The target is pyrimidine/purine nucleoside phosphorylase from Synergistales.

Target sequence: MSEFINSVDVKVKVNIYCDGKVQSRTLRYPDGKTQTLGVYLPGEFEFHSDGPEKVVMTAGAVEVLFPGDKGWRLVETGGCYDVPANTVFKVRCSEISEYICDFL

Starting nanobody binder, numbered sequentially along the chain: QLQLVESGGGLVQAGGSLRLSCTASGRTYAMGWFRQGPGKEREFVALINFARDTTYYADSVKGRFTISRDNAKNTLYLQMNSLKSEDTAVYYCAASTADDSRRIAFDYWGKGTRVTVSS

Modelled complex:
């Protein structure tokens, strides 16, 4: 992962969820693709995503729980998780964690 | 703080119908229903994403339940038809106040309304 991302539009308004415990900044690439850079503070969160996502952890660690899972799955820095389109899922963490989310 | 108040729960015979209501005290960008049956974990039932005007249903209720809202009354409904004993649960209203149409975070929850389906 490069230290810097170049040649992107940065959306000025931040995305804030869960009373500030989840925050992300939207980037838009020249080809129109979007991604977010985000932070999870310690907590447990439940989300719905309309489209498919790929999430890469860049700091800390989270656990994720998808429909049909028997238990939480740990995703550490450098790991990733995929979110199918139109999916309700959970994320929890006990330490500040950072991620990059690609909207596919 | 956003408040969500559910109503409409009760006792109903299998095959019957109930309509649940949830009134929100402020602006929401998405709302949904979850349920928790005896001895089970809370599970998703249905949602509306208001920004995208889309609905999503859990497979177990698809075709039997209909989610809708009355924007003027700031009220979410769940019409439950063809009820089965396995639909017995406490039903929770949930909402997102985050202005992000691509991902919904359910940050506010009601206290629930009980639905019991008898055979």

All structures here are computed, and all binding outcomes are predicted from them rather than measured.

## Design 1: Tyr56Gln and Asp100Met

With Tyr56Gln and Asp100Met, the binder scores about level with the starting design, which remains the running best. Gln56 hydrogen-bonds to target Asn86 but loses the tyrosine's contact with target His48. Met100 stays against target Tyr17 without the aspartate's hydrogen bond, suggesting that this bond is dispensable here.

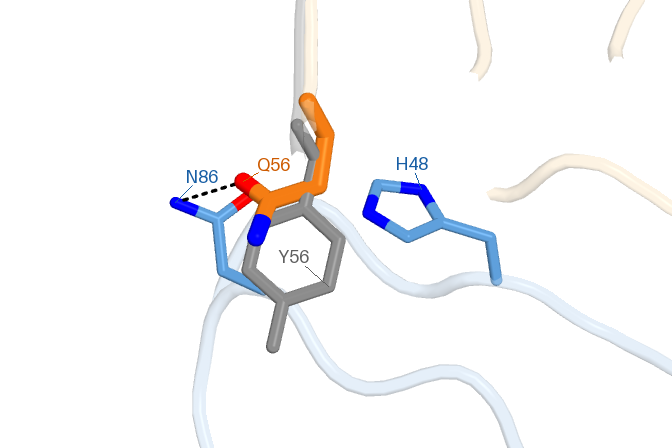
Tyr56Gln is shown with the old side chain in gray, the new one in orange, and target His48 and Asn86 in blue. Dashes in these pictures mark polar contacts in a single prediction; the discussion ignores those that don't recur across predictions.

## Design 2: Tyr56Phe

Tyr56Phe leaves predicted affinity essentially unchanged and is not carried forward. The ring still lies against target His48 and Asn86. Removing the hydroxyl removes a hydrogen bond to the Asn86 backbone, apparently at little cost.

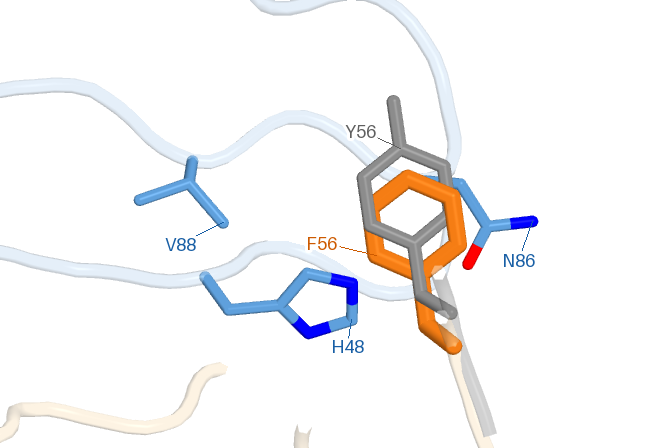
Tyr56Phe is shown with target His48, Asn86 and Val88.

## Design 3: Tyr56Asp and Arg102Lys

Together, Tyr56Asp and Arg102Lys score about the same as the running best, and neither is kept. The short Asp56 only grazes target Asn86. Lys102 trades the arginine's hydrogen bonds to target Thr26 and Thr34 for a backbone bond with target Asp50, while still reaching target Phe103.

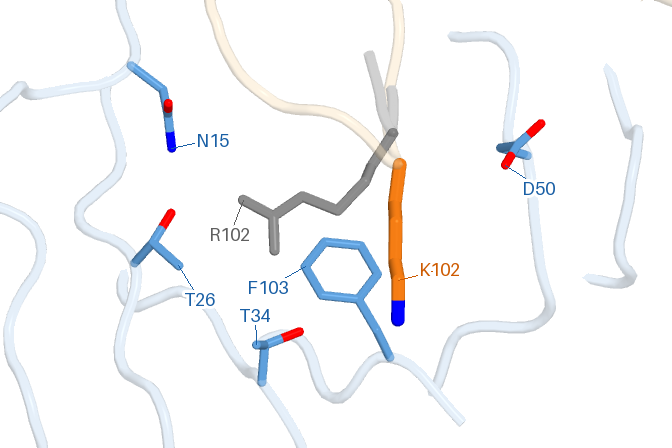
Arg102Lys is shown with target Thr26, Thr34, Asp50 and Phe103.

## Design 4: Tyr56Leu

By the model, the Tyr56Leu variant is about as likely to bind as the running best, which stays in place. Leucine retains contact with target Asn86 but gives up the hydrogen bond and the contact with target His48. In this background, the position seems not to need a ring.

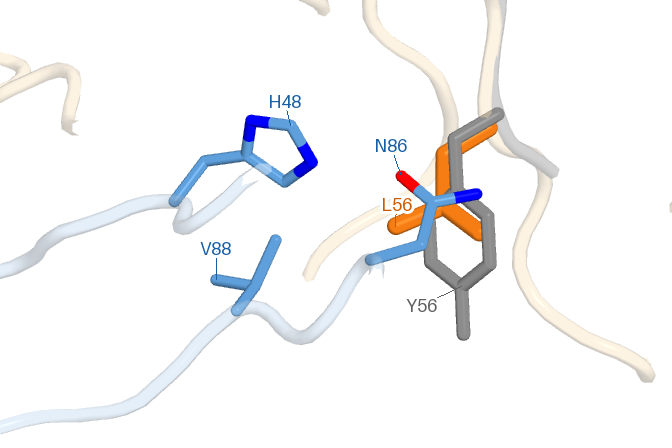
Tyr56Leu is shown with target His48, Asn86 and Val88.

## Design 5: Ala105Asn

Ala105Asn makes no appreciable difference to predicted affinity and is dropped. Like alanine, asparagine sits against target Tyr17 and Phe47, and it adds hydrogen bonds to the target backbone at Cys18 and Glu46. Elsewhere, binder Asp99 gains a salt bridge to target Lys11, while binder Phe106 loses its backbone bond with Glu46. The gains and losses may cancel.

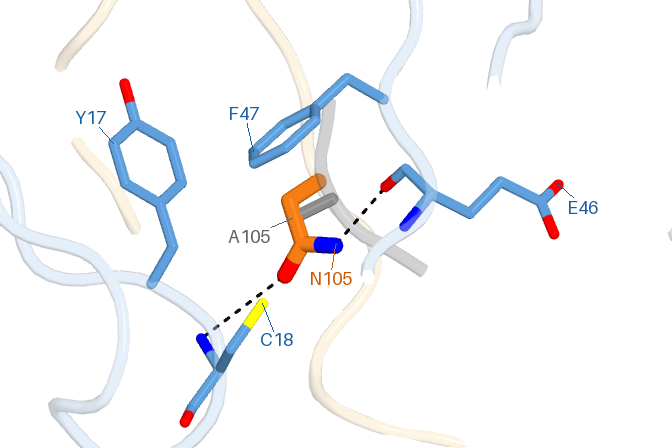
Ala105Asn is shown with target Tyr17, Cys18, Glu46 and Phe47.

## Design 6: Arg103Leu

Arg103Leu scores far above the starting design and becomes the running best. The arginine contacts target Phe47, hydrogen-bonds to target Tyr40 and forms a salt bridge with target Glu53. Leucine gives up those polar interactions and settles against target Tyr17, Phe47 and Ser49. This largely aromatic patch probably suits a hydrophobic side chain better than a charged one, whose salt bridge may not repay the cost of shedding water.

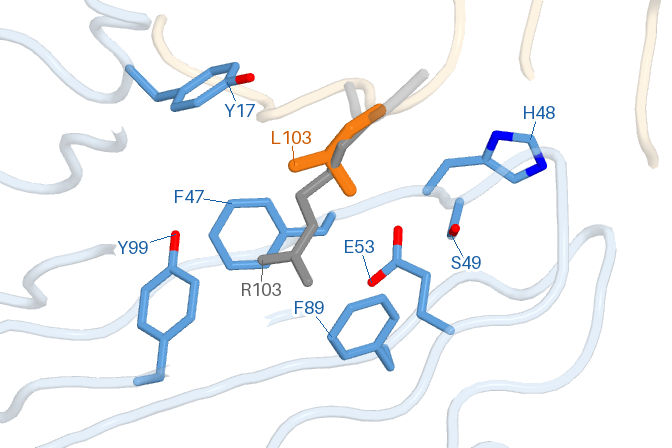
Arg103Leu is shown with target Tyr17, Phe47, Ser49 and Glu53.

## Design 7: Leu103Lys

Predicted affinity is lower with Leu103Lys, so the running best keeps leucine. Lysine restores the salt bridge to target Glu53 and still meets target Phe47, but loses target Tyr17 and Ser49. Nonpolar contact appears to be worth more here than charge pairing.

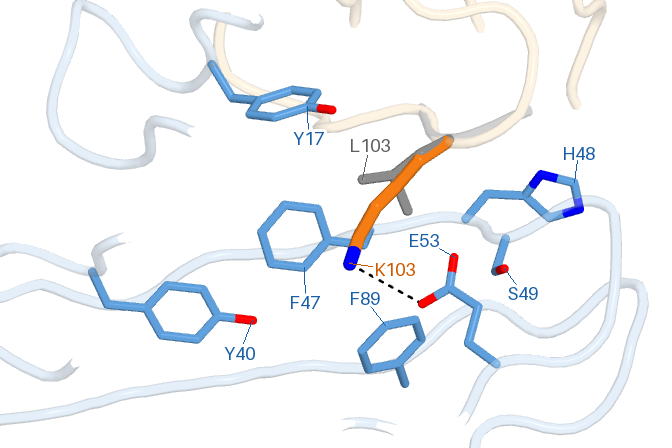
Leu103Lys is shown with target Tyr17, Phe47, Ser49 and Glu53.

## Design 8: Arg52His

Arg52His scores on a par with the running best and is not adopted. The arginine forms a salt bridge with target Asp50, whereas histidine scarcely reaches that residue. The bridge seems to contribute little, perhaps because water competes for both charges.

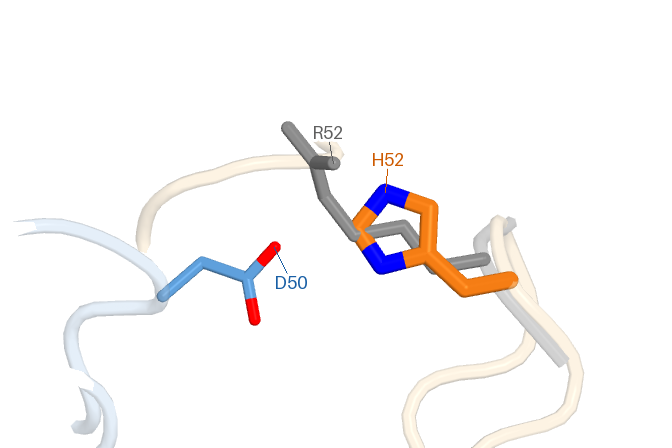
Arg52His is shown with target Asp50.

## Design 9: Leu47Ser and Leu103Ser

Leu47Ser and Leu103Ser make the nanobody far less likely to bind, by the model, and both are discarded. Ser47 retains little of the leucine's contact with target His48. Ser103 hydrogen-bonds to target Glu53 but loses target Tyr17 and Ser49. The binder also shifts, and its Phe34 leaves target Glu46 and Val88. Reduced hydrophobic contact is a plausible cause, though the two mutations' effects cannot be separated.

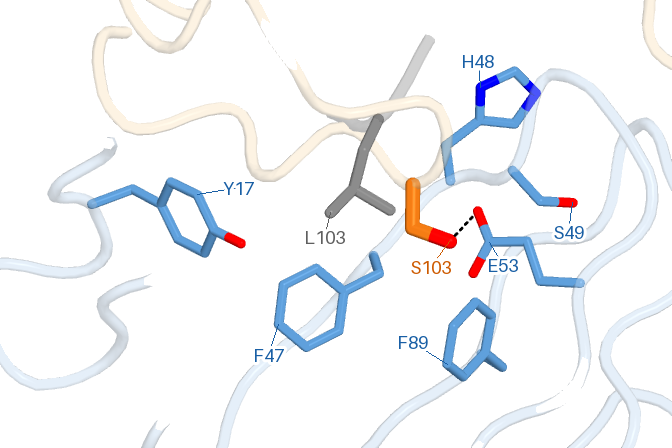
Leu103Ser is shown with target Tyr17, Phe47, Ser49 and Glu53.

## Design 10: Tyr56Phe and Ser101Ala

Combining Tyr56Phe with Ser101Ala gives higher predicted affinity, and both join Leu103 in the running best. Phe56 keeps the tyrosine's contacts with target His48, Asn86 and Val88, minus the hydrogen bond. Binder residue 101 only brushes target Asp50 as either serine or alanine. The contacts do not explain the gain. Tyr56Phe alone is neutral in Design 2, but that background has Arg103, so neither mutation can take sole credit.

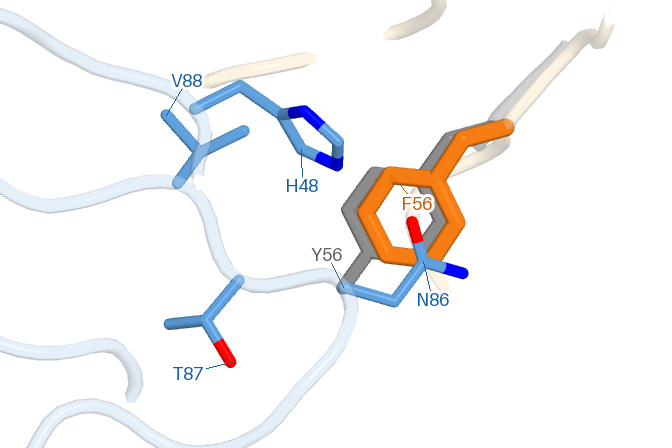
Tyr56Phe is shown with target His48, Asn86, Thr87 and Val88.

## Design 11: Phe56Leu

Phe56Leu scores far below the running best, and phenylalanine stays. Leucine touches target Asn86 but no longer covers target His48 and Val88, which probably takes a broad ring. The same residue is tolerated in Design 4, where the tyrosine it replaces has no Val88 contact to lose. The ring's value therefore seems to depend on the rest of the interface.

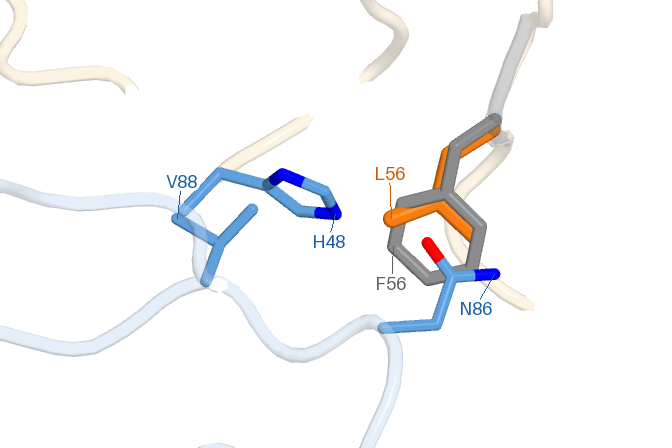
Phe56Leu is shown with target His48, Asn86 and Val88.

## Design 12: Leu103Arg

The reversion Leu103Arg gives much lower predicted affinity and is not kept. Arginine recovers its hydrogen bond to target Tyr40 and salt bridge to target Glu53, at the expense of contact with target Tyr17 and Ser49. This mirrors Design 6 and supports a hydrophobic preference in a second background.

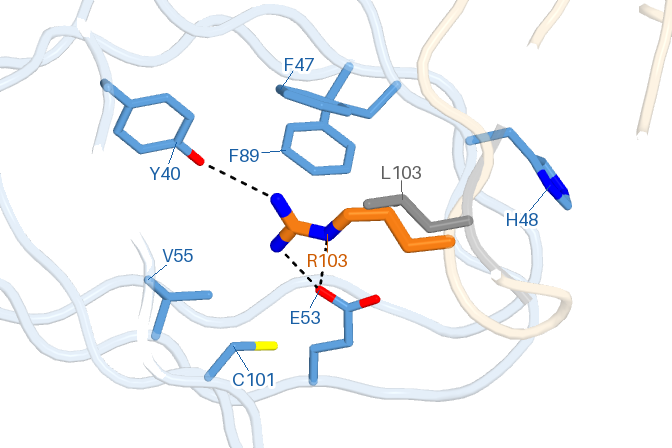
Leu103Arg is shown with target Tyr40, Phe47 and Glu53.

## Design 13: Arg102Val

With Arg102Val, the model finds binding far less likely, so arginine is retained. Both residues form a backbone hydrogen bond with target Asp50. Only arginine also lies against target Gly51 and Phe103 and bonds to the backbone of target Pro52. Since lysine reaches Phe103 and is tolerated in Design 3, valine may lack the necessary length, the positive charge or both.

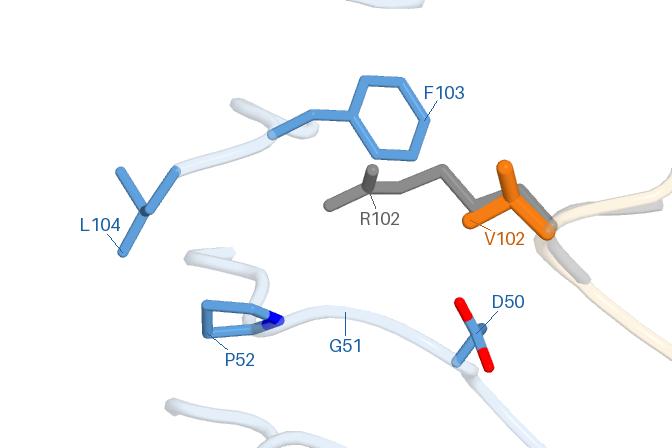
Arg102Val is shown with target Asp50, Gly51, Pro52 and Phe103.

## Design 14: Asp107Phe

Asp107Phe scores above the running best and is carried forward. Aspartate contacts only target Cys18, while phenylalanine extends to target Asp19 and Lys21 as well. The gain could come from the wider contact or from removing a negative charge near Asp19.

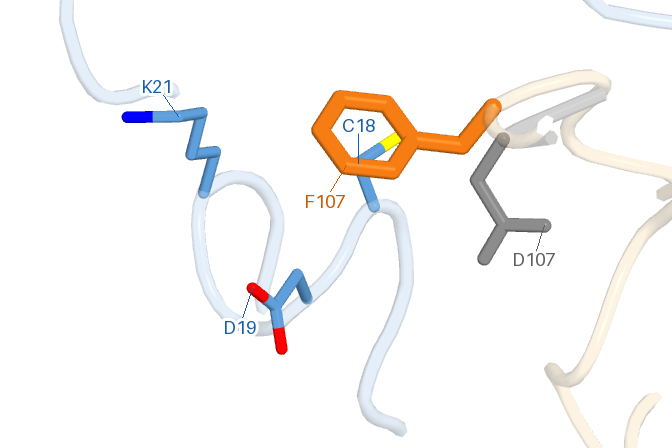
Asp107Phe is shown with target Cys18, Asp19 and Lys21.

## Design 15: Phe56Asp and Ala105Lys

Phe56Asp and Ala105Lys together score far below the running best, which is unchanged. The model cannot place this binder reliably, so its contacts are unknown. Phe56Asp removes the ring that rests on target His48 and Asn86, and Ala105Lys introduces a long, charged side chain where alanine meets target Tyr17 and Phe47. Either could be disruptive.

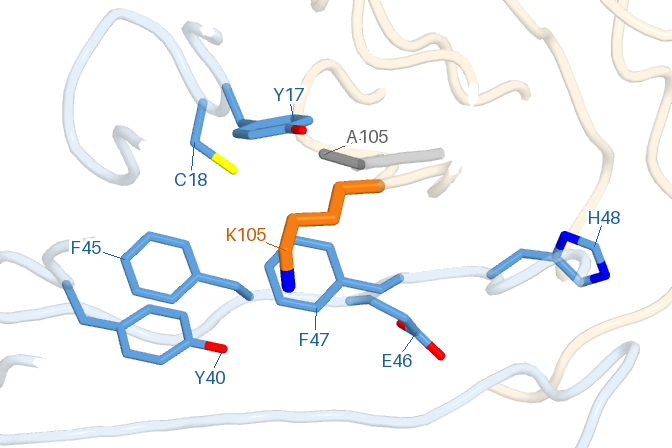
Ala105Lys is laid onto the earlier design's pose, with target Tyr17, Cys18, Glu46 and Phe47.

## Design 16: Leu103Gln and Ala105Tyr

With Leu103Gln and Ala105Tyr, predicted affinity is far lower, and neither mutation is kept. Gln103 hydrogen-bonds to target Glu53 and leaves target Tyr17, Phe47 and Ser49. Tyr105 keeps the alanine's partners and adds target Cys18 and Val22. The drop fits the other polar replacements of binder Leu103, although crowding by the tyrosine may also contribute.

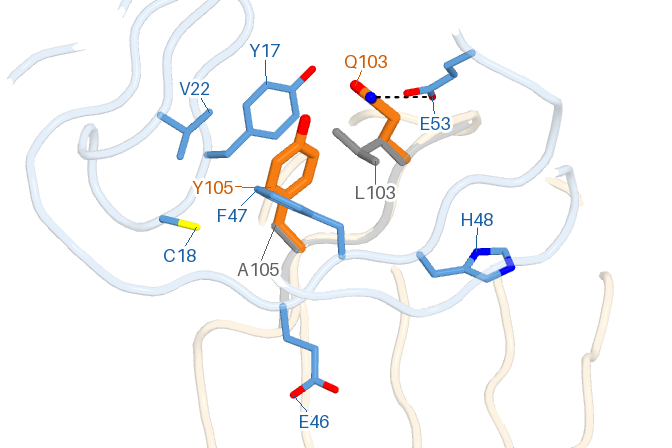
Leu103Gln and Ala105Tyr are shown with target Tyr17, Cys18, Val22, Phe47 and Glu53.

## Design 17: Phe107Ala

Phe107Ala scores about level with the running best, which keeps phenylalanine. Alanine contacts target Cys18 but not target Asp19 or Lys21, while binder Tyr108 gains a hydrogen bond to Asp19. The benefit in Design 14 may thus owe more to removing aspartate than to adding a ring.

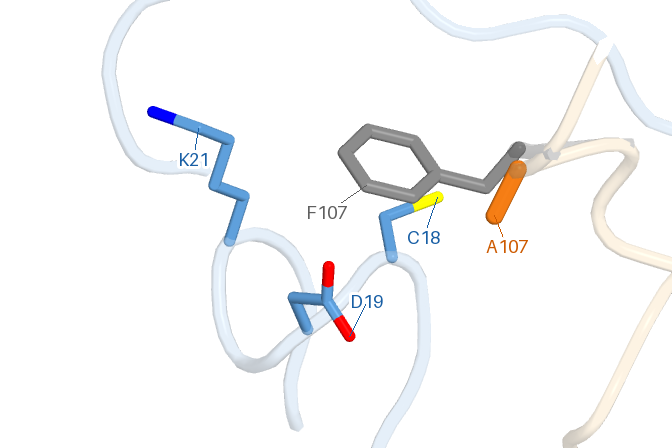
Phe107Ala is shown with target Cys18, Asp19 and Lys21.

## The final design

Design 14 is the best overall. It carries Tyr56Phe, Ser101Ala, Arg103Leu and Asp107Phe, and its predicted affinity is far higher than that of the starting design.

Final sequence: QLQLVESGGGLVQAGGSLRLSCTASGRTYAMGWFRQGPGKEREFVALINFARDTTFYADSVKGRFTISRDNAKNTLYLQMNSLKSEDTAVYYCAASTADDARLIAFFYWGKGTRVTVSS

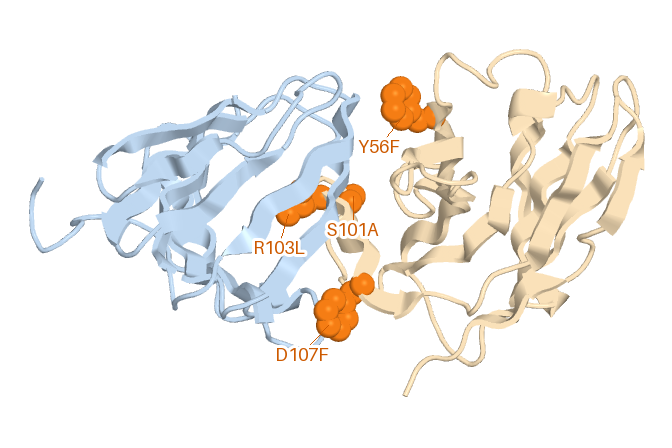
The final complex is shown with the target in pale blue, the binder in pale orange and the side chains that differ from the start as orange spheres.

## What the predictions favor

The modelled interface centers on binder residues 102 to 106, whose backbone hydrogen-bonds to the target backbone at Glu46, His48 and Asp50. The clearest preference is for leucine at binder position 103, against target Tyr17, Phe47 and Ser49. Beside it, the predictions favor a long, basic side chain at 102 that reaches target Phe103, and accept a small, neutral one at 105. With Leu103 in place, they favor an aromatic ring at binder position 56, over target His48 and Asn86, with phenylalanine there and alanine at 101 scoring best as a pair. At binder position 107, either phenylalanine or alanine serves.

The predictions argue against charged or polar residues at binder position 103, even when they bond to target Glu53. They also disfavor valine at binder position 102, loss of the ring at 56 in the improved interface, and aspartate at 107. Large side chains at 105 are suspect, though they appear only alongside other mutations. Overall, this target is predicted to reward hydrophobic coverage of its aromatic residues more than added salt bridges.